Scientist: The target is the ascorbate-specific PTS system EIIA component from Bacillota: MFKELIDKGLVSFYDGFDDWRDSITASCQPMLEKGIIDQGYIDSIFACIAKYGPYIVLAPNIAMPHSTESGDDVHGTEVGFMRVAKPVHFEKGNPDKDARIFFVLASINHDAHMKQMMQLATILADKDIVNALIDAKNNNDLIEIDKKYNLSTWE

The starting design is a 69-residue minibinder: GEEEEKARLRKSVKELVARYKRSAKSAEKLVEKAIEEGESEEVVGYFTFWAAVITMIQINRIIQVANNL

The predicted pose of the binder on its target:
């Protein structure tokens, strides 16, 4: 699973972000540089958060930056991964909206988005896997997590 | 001993259930806001599905705690 993301150049590591907006921008950067998404997709993520709040934080420590609309700004179906050493605070005074691992979702259509979310949700429901990802410091740590938990390739 | 294990389990389950309740309430408000804003059925359906994903994650974490009894 993560070996595949590493091979595609869709994995990144950061120490921290004082402003959560910078964490969203950073998490999307590999896909932007590769032409998988345009800036308009990132702008639409921010617009959704402005309208609906930090809904992308689905559980403590876990964010899935994505937009409800992909439109012409998404050119491939990919998942990106970012790990941040220090918690990123999305909502003042609410630790339930702190994030340390980020899964950026880009898909060419609504059904592909649903499949991505379901596949990730199954893996992220395992607290041991989440804790291992939070502690991952480099690509080799992610490869060892793939092995330890027998994580399959994307379907 | 056994009483310490039970106390630790009760605390863990209580925290998970409380987190589930907060997440469910937040997801409900999200769907209600989308409806109130006049969003398309596709967008409302998307947020409804998002709520289901959040719920599944919390339920599976509760099951994981139960399996470690």

What does the site look like?

Colleague: Every structure and outcome we discuss is computed, not measured. The binder lays two helices across the target. Phe47 and Trp50 on its second helix sit against target Tyr55 and nearby loops, while its Phe49 and Met56 meet a methionine-rich target helix. Its first helix runs past target Pro60 and Tyr52. Salt bridges join binder Arg22 to target Asp96 and binder Glu39 to target Lys51.

Scientist: The first mutant changes binder serine 23 to phenylalanine, serine 26 to tryptophan and glutamine 58 to histidine. How does it fare?

Colleague: It ranks higher than the start and becomes the best design so far. Neither serine on the first helix keeps hold of the target, whereas Phe23 lies against target Leu58, Ala59, Pro60 and Asp96, and Trp26 covers target Pro54, Tyr55 and Lys97. On the second helix, His58 turns a glancing contact into a hydrogen bond with the backbone of target Leu58. The rings probably fill empty space, but no single change can take the credit.

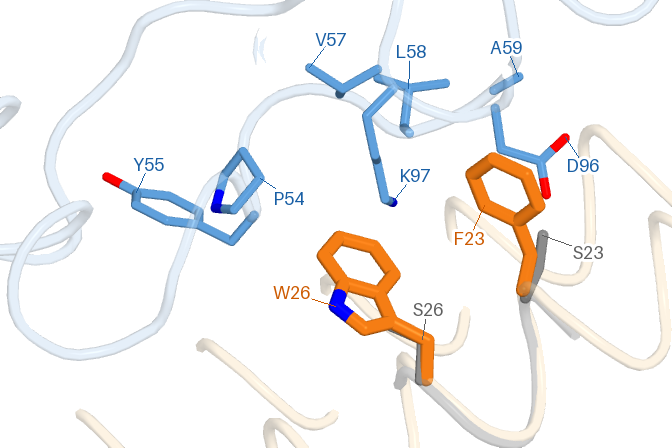
Serine 23 to phenylalanine and serine 26 to tryptophan near target Tyr55, Leu58 and Lys97, with old side chains gray, new ones orange and target residues blue. Only one of the repeated predictions is pictured each time, with dashes for its possible hydrogen bonds; the text counts only contacts that most of the models share.

Scientist: What about arginine 19 to isoleucine, on the first helix?

Colleague: Predicted binding is stronger, and the change is kept. Both side chains rest on target Pro60, so the contacts alone don't explain it. A compact hydrocarbon may suit the nonpolar proline ring better than a long, charged chain.

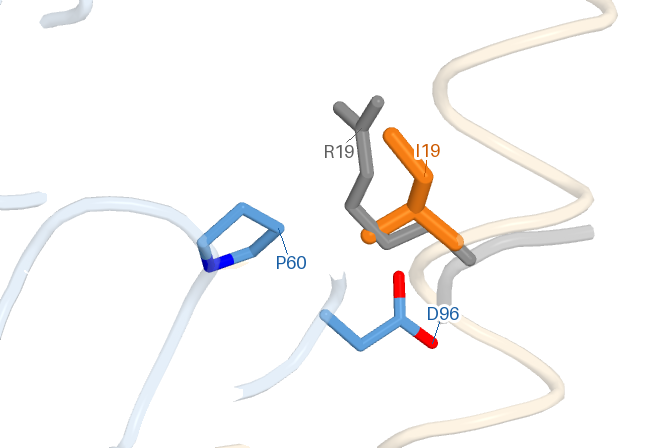
Arginine 19 to isoleucine, beside target Pro60 and Asp96.

Scientist: And methionine 56 to phenylalanine, on the second helix?

Colleague: That is a predicted gain, and it carries forward. The methionine touches target Met118, while the ring sits on target Ala121 and Ala125, and binder Asn60 loses touch with Ala125. Small alanines plausibly leave a shallow surface that a flat ring covers well.

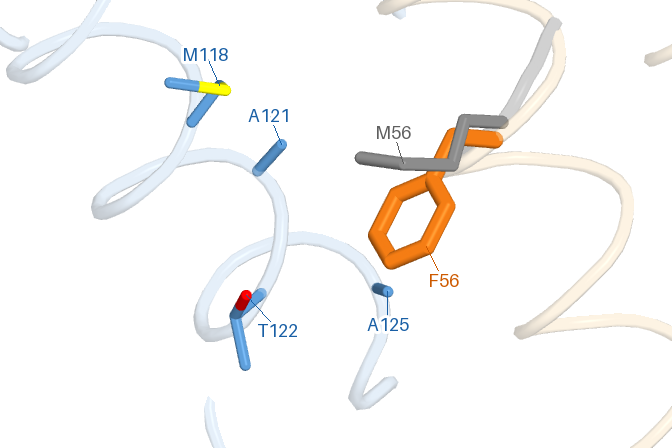
Methionine 56 to phenylalanine, with target Met118, Ala121 and Ala125.

Scientist: How does tyrosine 46 to histidine compare?

Colleague: It is a better predicted binder, so His46 stays. Near the start of the second helix, it preserves the tyrosine's hydrogen bond to target His66 and its contacts with Thr68 and Met117, and adds target His113. Binder Ile57 also picks up target Leu58. The smaller ring may fit this partly polar spot more comfortably.

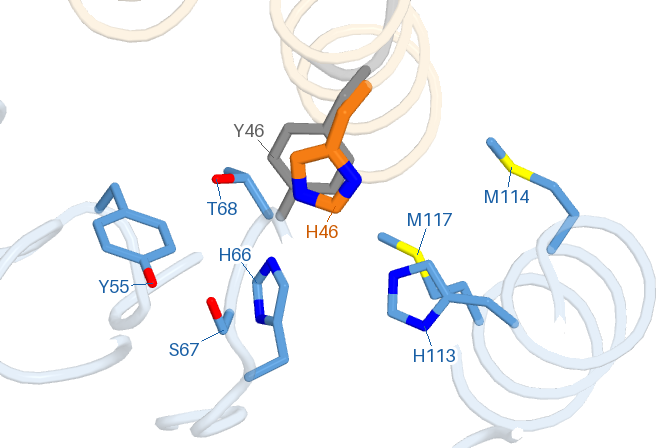
Tyrosine 46 to histidine, among target His66, Thr68, His113 and Met117.

Scientist: What happens with phenylalanine 56 to leucine?

Colleague: The mutant ranks lower, and Phe56 remains. Leucine meets target Met118 instead of Ala121, much as methionine does, and a new contact between binder Val43 and target Glu69 doesn't compensate. This suggests that covering the alanine surface matters more than simply being hydrophobic.

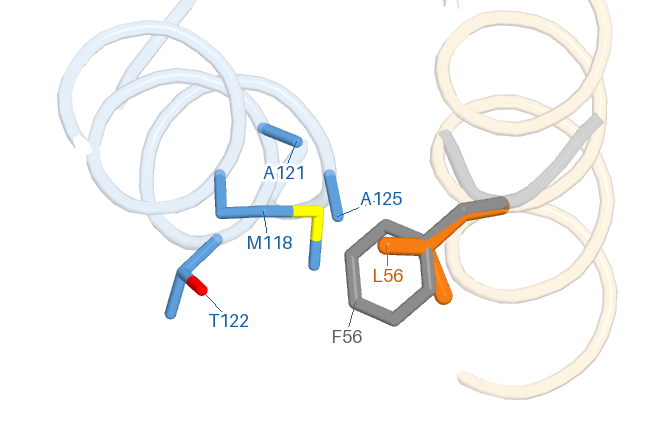
Phenylalanine 56 to leucine, with target Met118, Ala121 and Ala125.

Scientist: And phenylalanine 23 to histidine?

Colleague: Predicted binding is weaker, so Phe23 stays. Histidine still reaches target Ala59, Pro60 and Asp96 but loses Leu58. The larger, nonpolar phenyl ring is probably the better partner for that leucine.

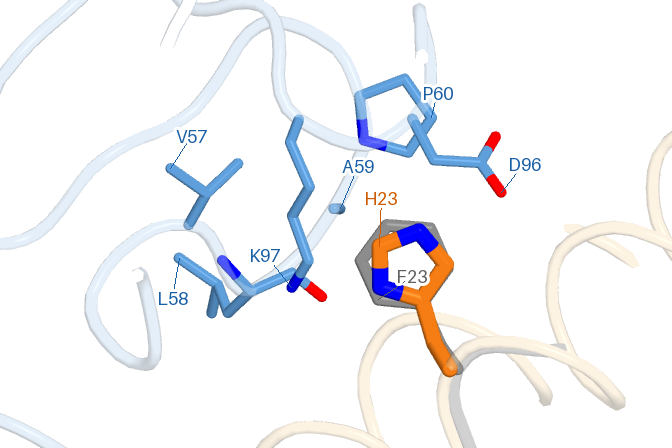
Phenylalanine 23 to histidine, near target Leu58, Ala59, Pro60 and Asp96.

Scientist: Next door, what does arginine 22 to histidine do?

Colleague: It gives a predicted loss and is dropped. Arginine forms a salt bridge with target Asp96, whereas histidine only grazes target Asn94, Asp96 and Lys97. Shorter and mostly uncharged, it seems unable to replace that pairing, even though binder Phe23 gains contact with Lys97.

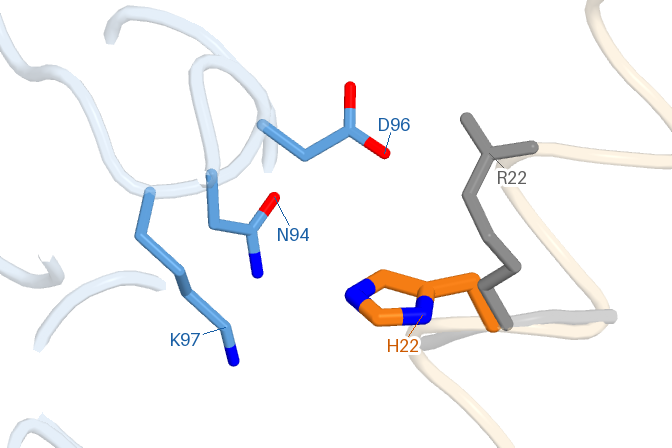
Arginine 22 to histidine, facing target Asn94, Asp96 and Lys97.

Scientist: How about isoleucine 57 to leucine, on the second helix?

Colleague: It ranks about the same, and Ile57 is retained. Leucine keeps target Leu58 and Leu124 but gives up Ala121. Binder Phe56 gains target Met118, while binder Gln64 loses its hydrogen bonds to target Asp126 and Lys127, and binder Val65 parts from Lys127. Either isomer apparently serves this hydrophobic patch.

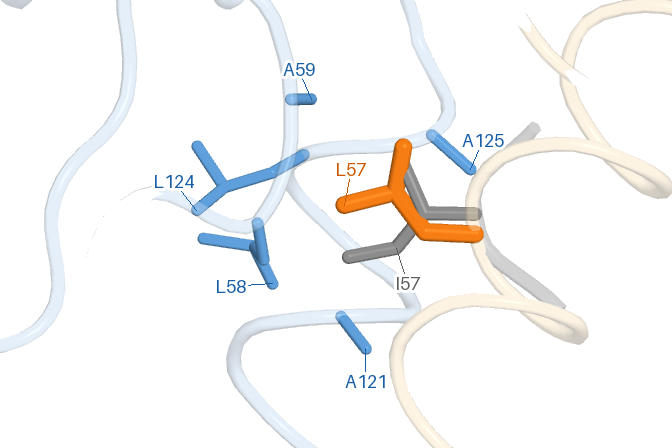
Isoleucine 57 to leucine, among target Leu58, Ala121 and Leu124.

Scientist: What comes of tryptophan 26 to glutamine?

Colleague: Predicted binding is essentially unchanged, so the best design so far keeps Trp26. The ring's contacts with target Pro54, Tyr55 and Lys97 give way to a hydrogen bond with Lys97, and binder Val43 gains target Glu69. A polar link may offset the lost surface, so a large ring doesn't look essential here.

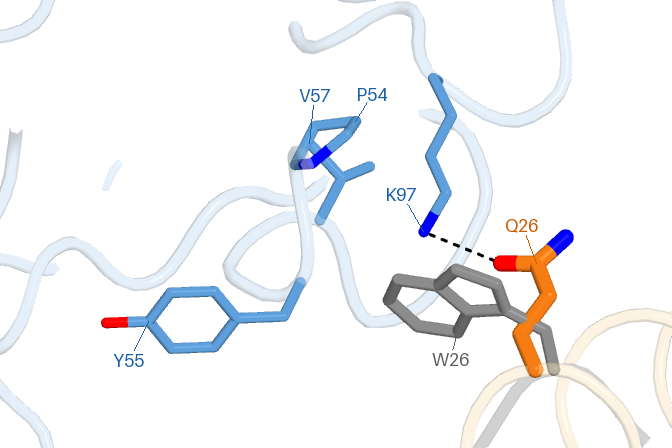
Tryptophan 26 to glutamine, beside target Pro54, Tyr55 and Lys97.

Scientist: Another mutant combines phenylalanine 47 to methionine, phenylalanine 49 to methionine and valine 65 to tryptophan. Where does it land?

Colleague: It is a poorer predicted binder, and none of these second-helix changes is kept. Position 47 holds on to target Tyr52 but loses Tyr55 and Thr68. Position 49 retains target Met114 but loses Met117 and Met118. Trp65 finds no stable partner, where valine touches target Lys127. Binder Leu16, Lys33 and His46 lose contacts too. The interface seems to thin broadly, and the blame can't be assigned to one change.

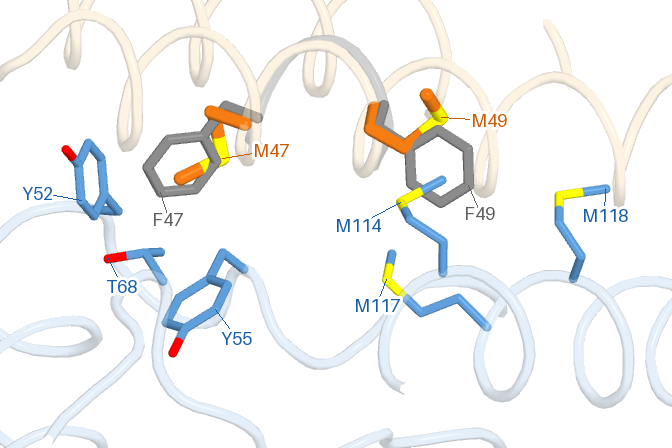
Phenylalanines 47 and 49 to methionine, with target Tyr52, Tyr55, Met114 and Met118.

Scientist: What about serine 12 to glutamate, leucine 30 to valine and asparagine 68 to arginine together?

Colleague: That mutant ranks higher, and all three changes carry forward. Ser12 and Asn68 have no lasting target contact, but Glu12 on the first helix forms a salt bridge with target Lys127, and Arg68 at the end of the second forms one with target Asp128. Position 30 shifts from target Tyr55 to Tyr52. Binder Glu42 and Val43 gain target Glu69, and Glu42 hydrogen-bonds to the backbone of target Ser70, although binder Trp50 loses some packing. Complementary charges at the rim are a plausible cause, but their effect isn't isolated.

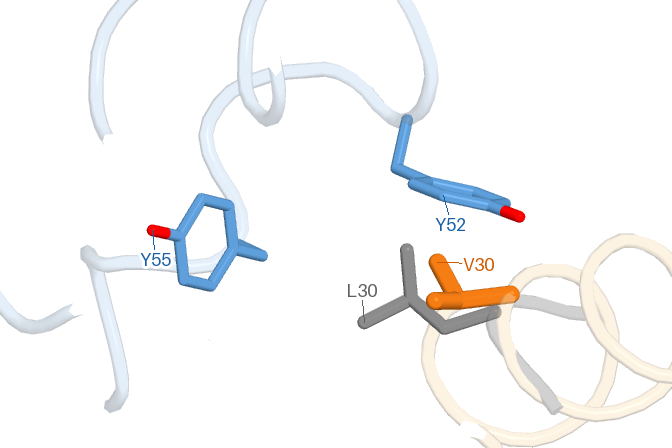
Leucine 30 to valine, beside target Tyr52 and Tyr55.

Scientist: From there, how does phenylalanine 49 to valine do?

Colleague: It ranks about level, and Phe49 stays. Valine touches only target Met114, where the ring also spans Met117 and Met118, and binder His46 gains packing against target His66. Full coverage of those methionines appears dispensable.

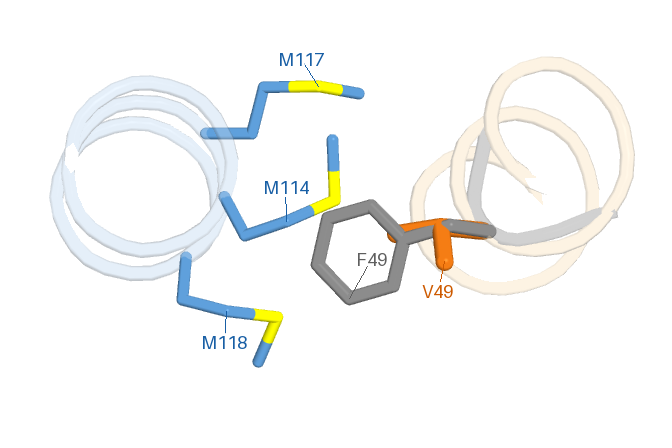
Phenylalanine 49 to valine, against target Met114, Met117 and Met118.

Scientist: And phenylalanine 47 to methionine by itself?

Colleague: A predicted loss, so Phe47 remains. The ring nestles against target Tyr52, Tyr55 and Thr68, while methionine merely brushes the last two. Binder Glu37, Glu39 and Glu42 also lose packing. A rigid aromatic ring probably suits the tyrosines and steadies the region around the binder's loop. It may also account for part of the loss in the triple mutant containing Met47.

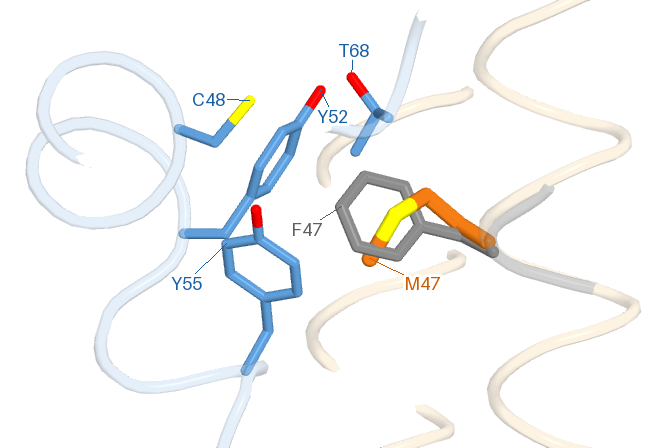
Phenylalanine 47 to methionine, among target Tyr52, Tyr55 and Thr68.

Scientist: What does isoleucine 57 to leucine do in the present background?

Colleague: Again predicted binding is about the same, and Ile57 is kept. Leucine retains target Leu58 and Leu124 and trades Ala121 for Ala59 and Ala125. Binder Phe56 moves off Ala125 and picks up target Met118 and Thr122. The neighbours seem to redistribute the surface without net benefit.

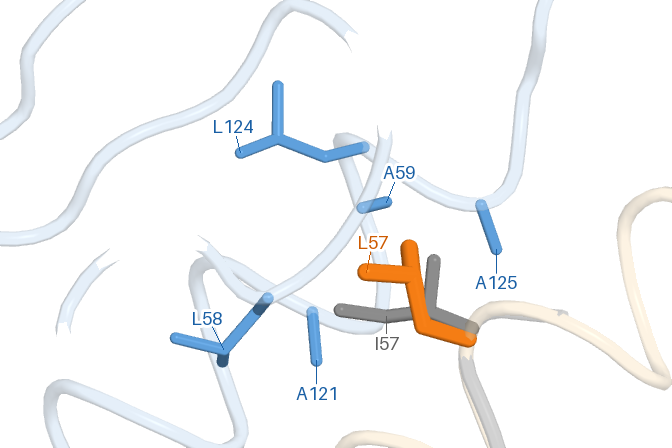
Isoleucine 57 to leucine, with target Leu58, Ala59, Leu124 and Ala125.

Scientist: How about valine 43 to serine, early in the second helix?

Colleague: It ranks far lower, and Val43 stays. Valine leans on target Glu69, while serine makes no persistent contact. Binder Glu37, Glu42 and His46 also lose their packing against target Lys51, Glu69 and Met117, respectively. A small nonpolar side chain may help seat this end of the binder, though valine's modest contact doesn't fully explain so large a drop.

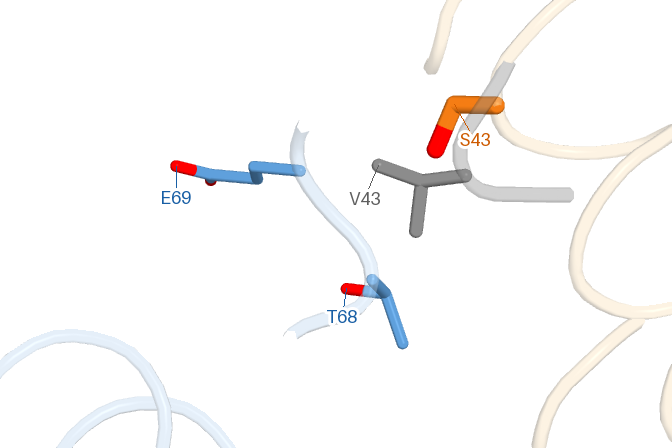
Valine 43 to serine, near target Thr68 and Glu69.

Scientist: And phenylalanine 23 to arginine, tryptophan 26 to serine and tryptophan 50 to leucine together?

Colleague: Predicted binding is weaker, and the changes are set aside. Arg23 hydrogen-bonds to the backbones of target Val57 and Asp96, but gives up Leu58 and Pro60 and brings a positive charge close to target Lys97. Ser26 loses target Pro54 and Tyr55 and scarcely reaches Lys97. Leu50 touches target Leu58, His66 and Met117 but cannot supply tryptophan's hydrogen bond to the Tyr55 backbone. Lost aromatic packing and charge repulsion could both contribute, though their shares can't be separated.

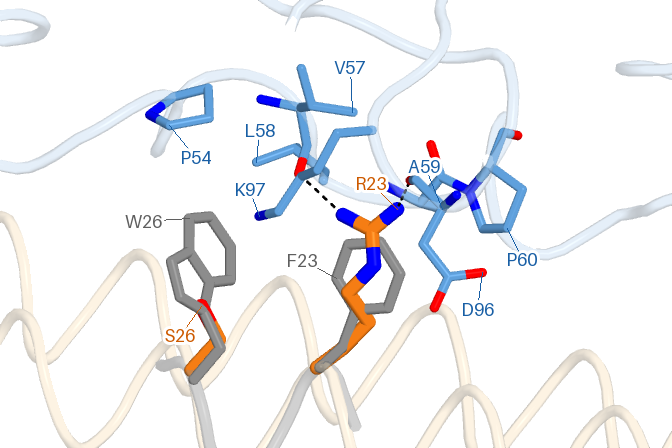
Phenylalanine 23 to arginine and tryptophan 26 to serine, near target Val57, Pro60, Asp96 and Lys97.

Scientist: Which design is best overall?

Colleague: The one carrying Glu12, Ile19, Phe23, Trp26, Val30, His46, Phe56, His58 and Arg68. It ranks far higher than the start, and its interface is predicted with confidence.

Its sequence is: GEEEEKARLRKEVKELVAIYKRFAKWAEKVVEKAIEEGESEEVVGHFTFWAAVITFIHINRIIQVANRL

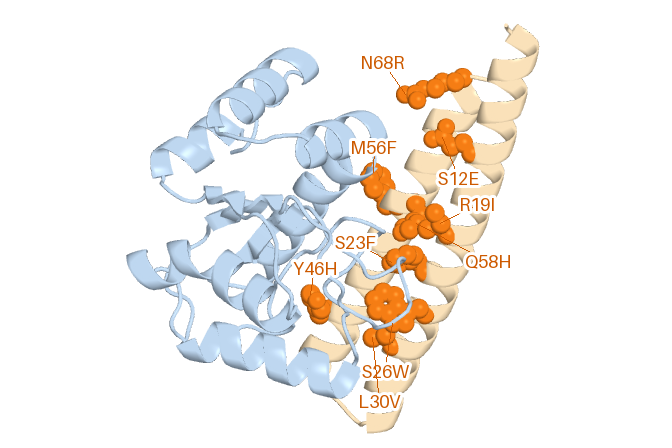
The whole final complex, with the target pale blue, the binder pale orange and side chains that differ from the start as orange spheres.

Scientist: So what does this target want from a binder?

Colleague: The predictions favor phenylalanine at binder position 23 against target Leu58 and Pro60, at 47 against target Tyr52 and Tyr55, and at 56 over target Ala121 and Ala125. They also favor nonpolar, branched side chains at binder positions 19 and 43, histidine at 46 to hydrogen-bond with target His66, and arginine at 22 to pair with target Asp96.

Binder Glu12 and Arg68, opposite target Lys127 and Asp128, have support only as part of a group, as do binder Val30 and His58. Binder Trp50 hydrogen-bonds to the target backbone but is never changed alone. There is latitude for glutamine at 26, valine at 49 and leucine at 57.

The predictions argue against replacing the rings at 23, 47 and 56 with more polar or nonaromatic side chains, against removing the charge at 22, and most strongly against serine in place of Val43.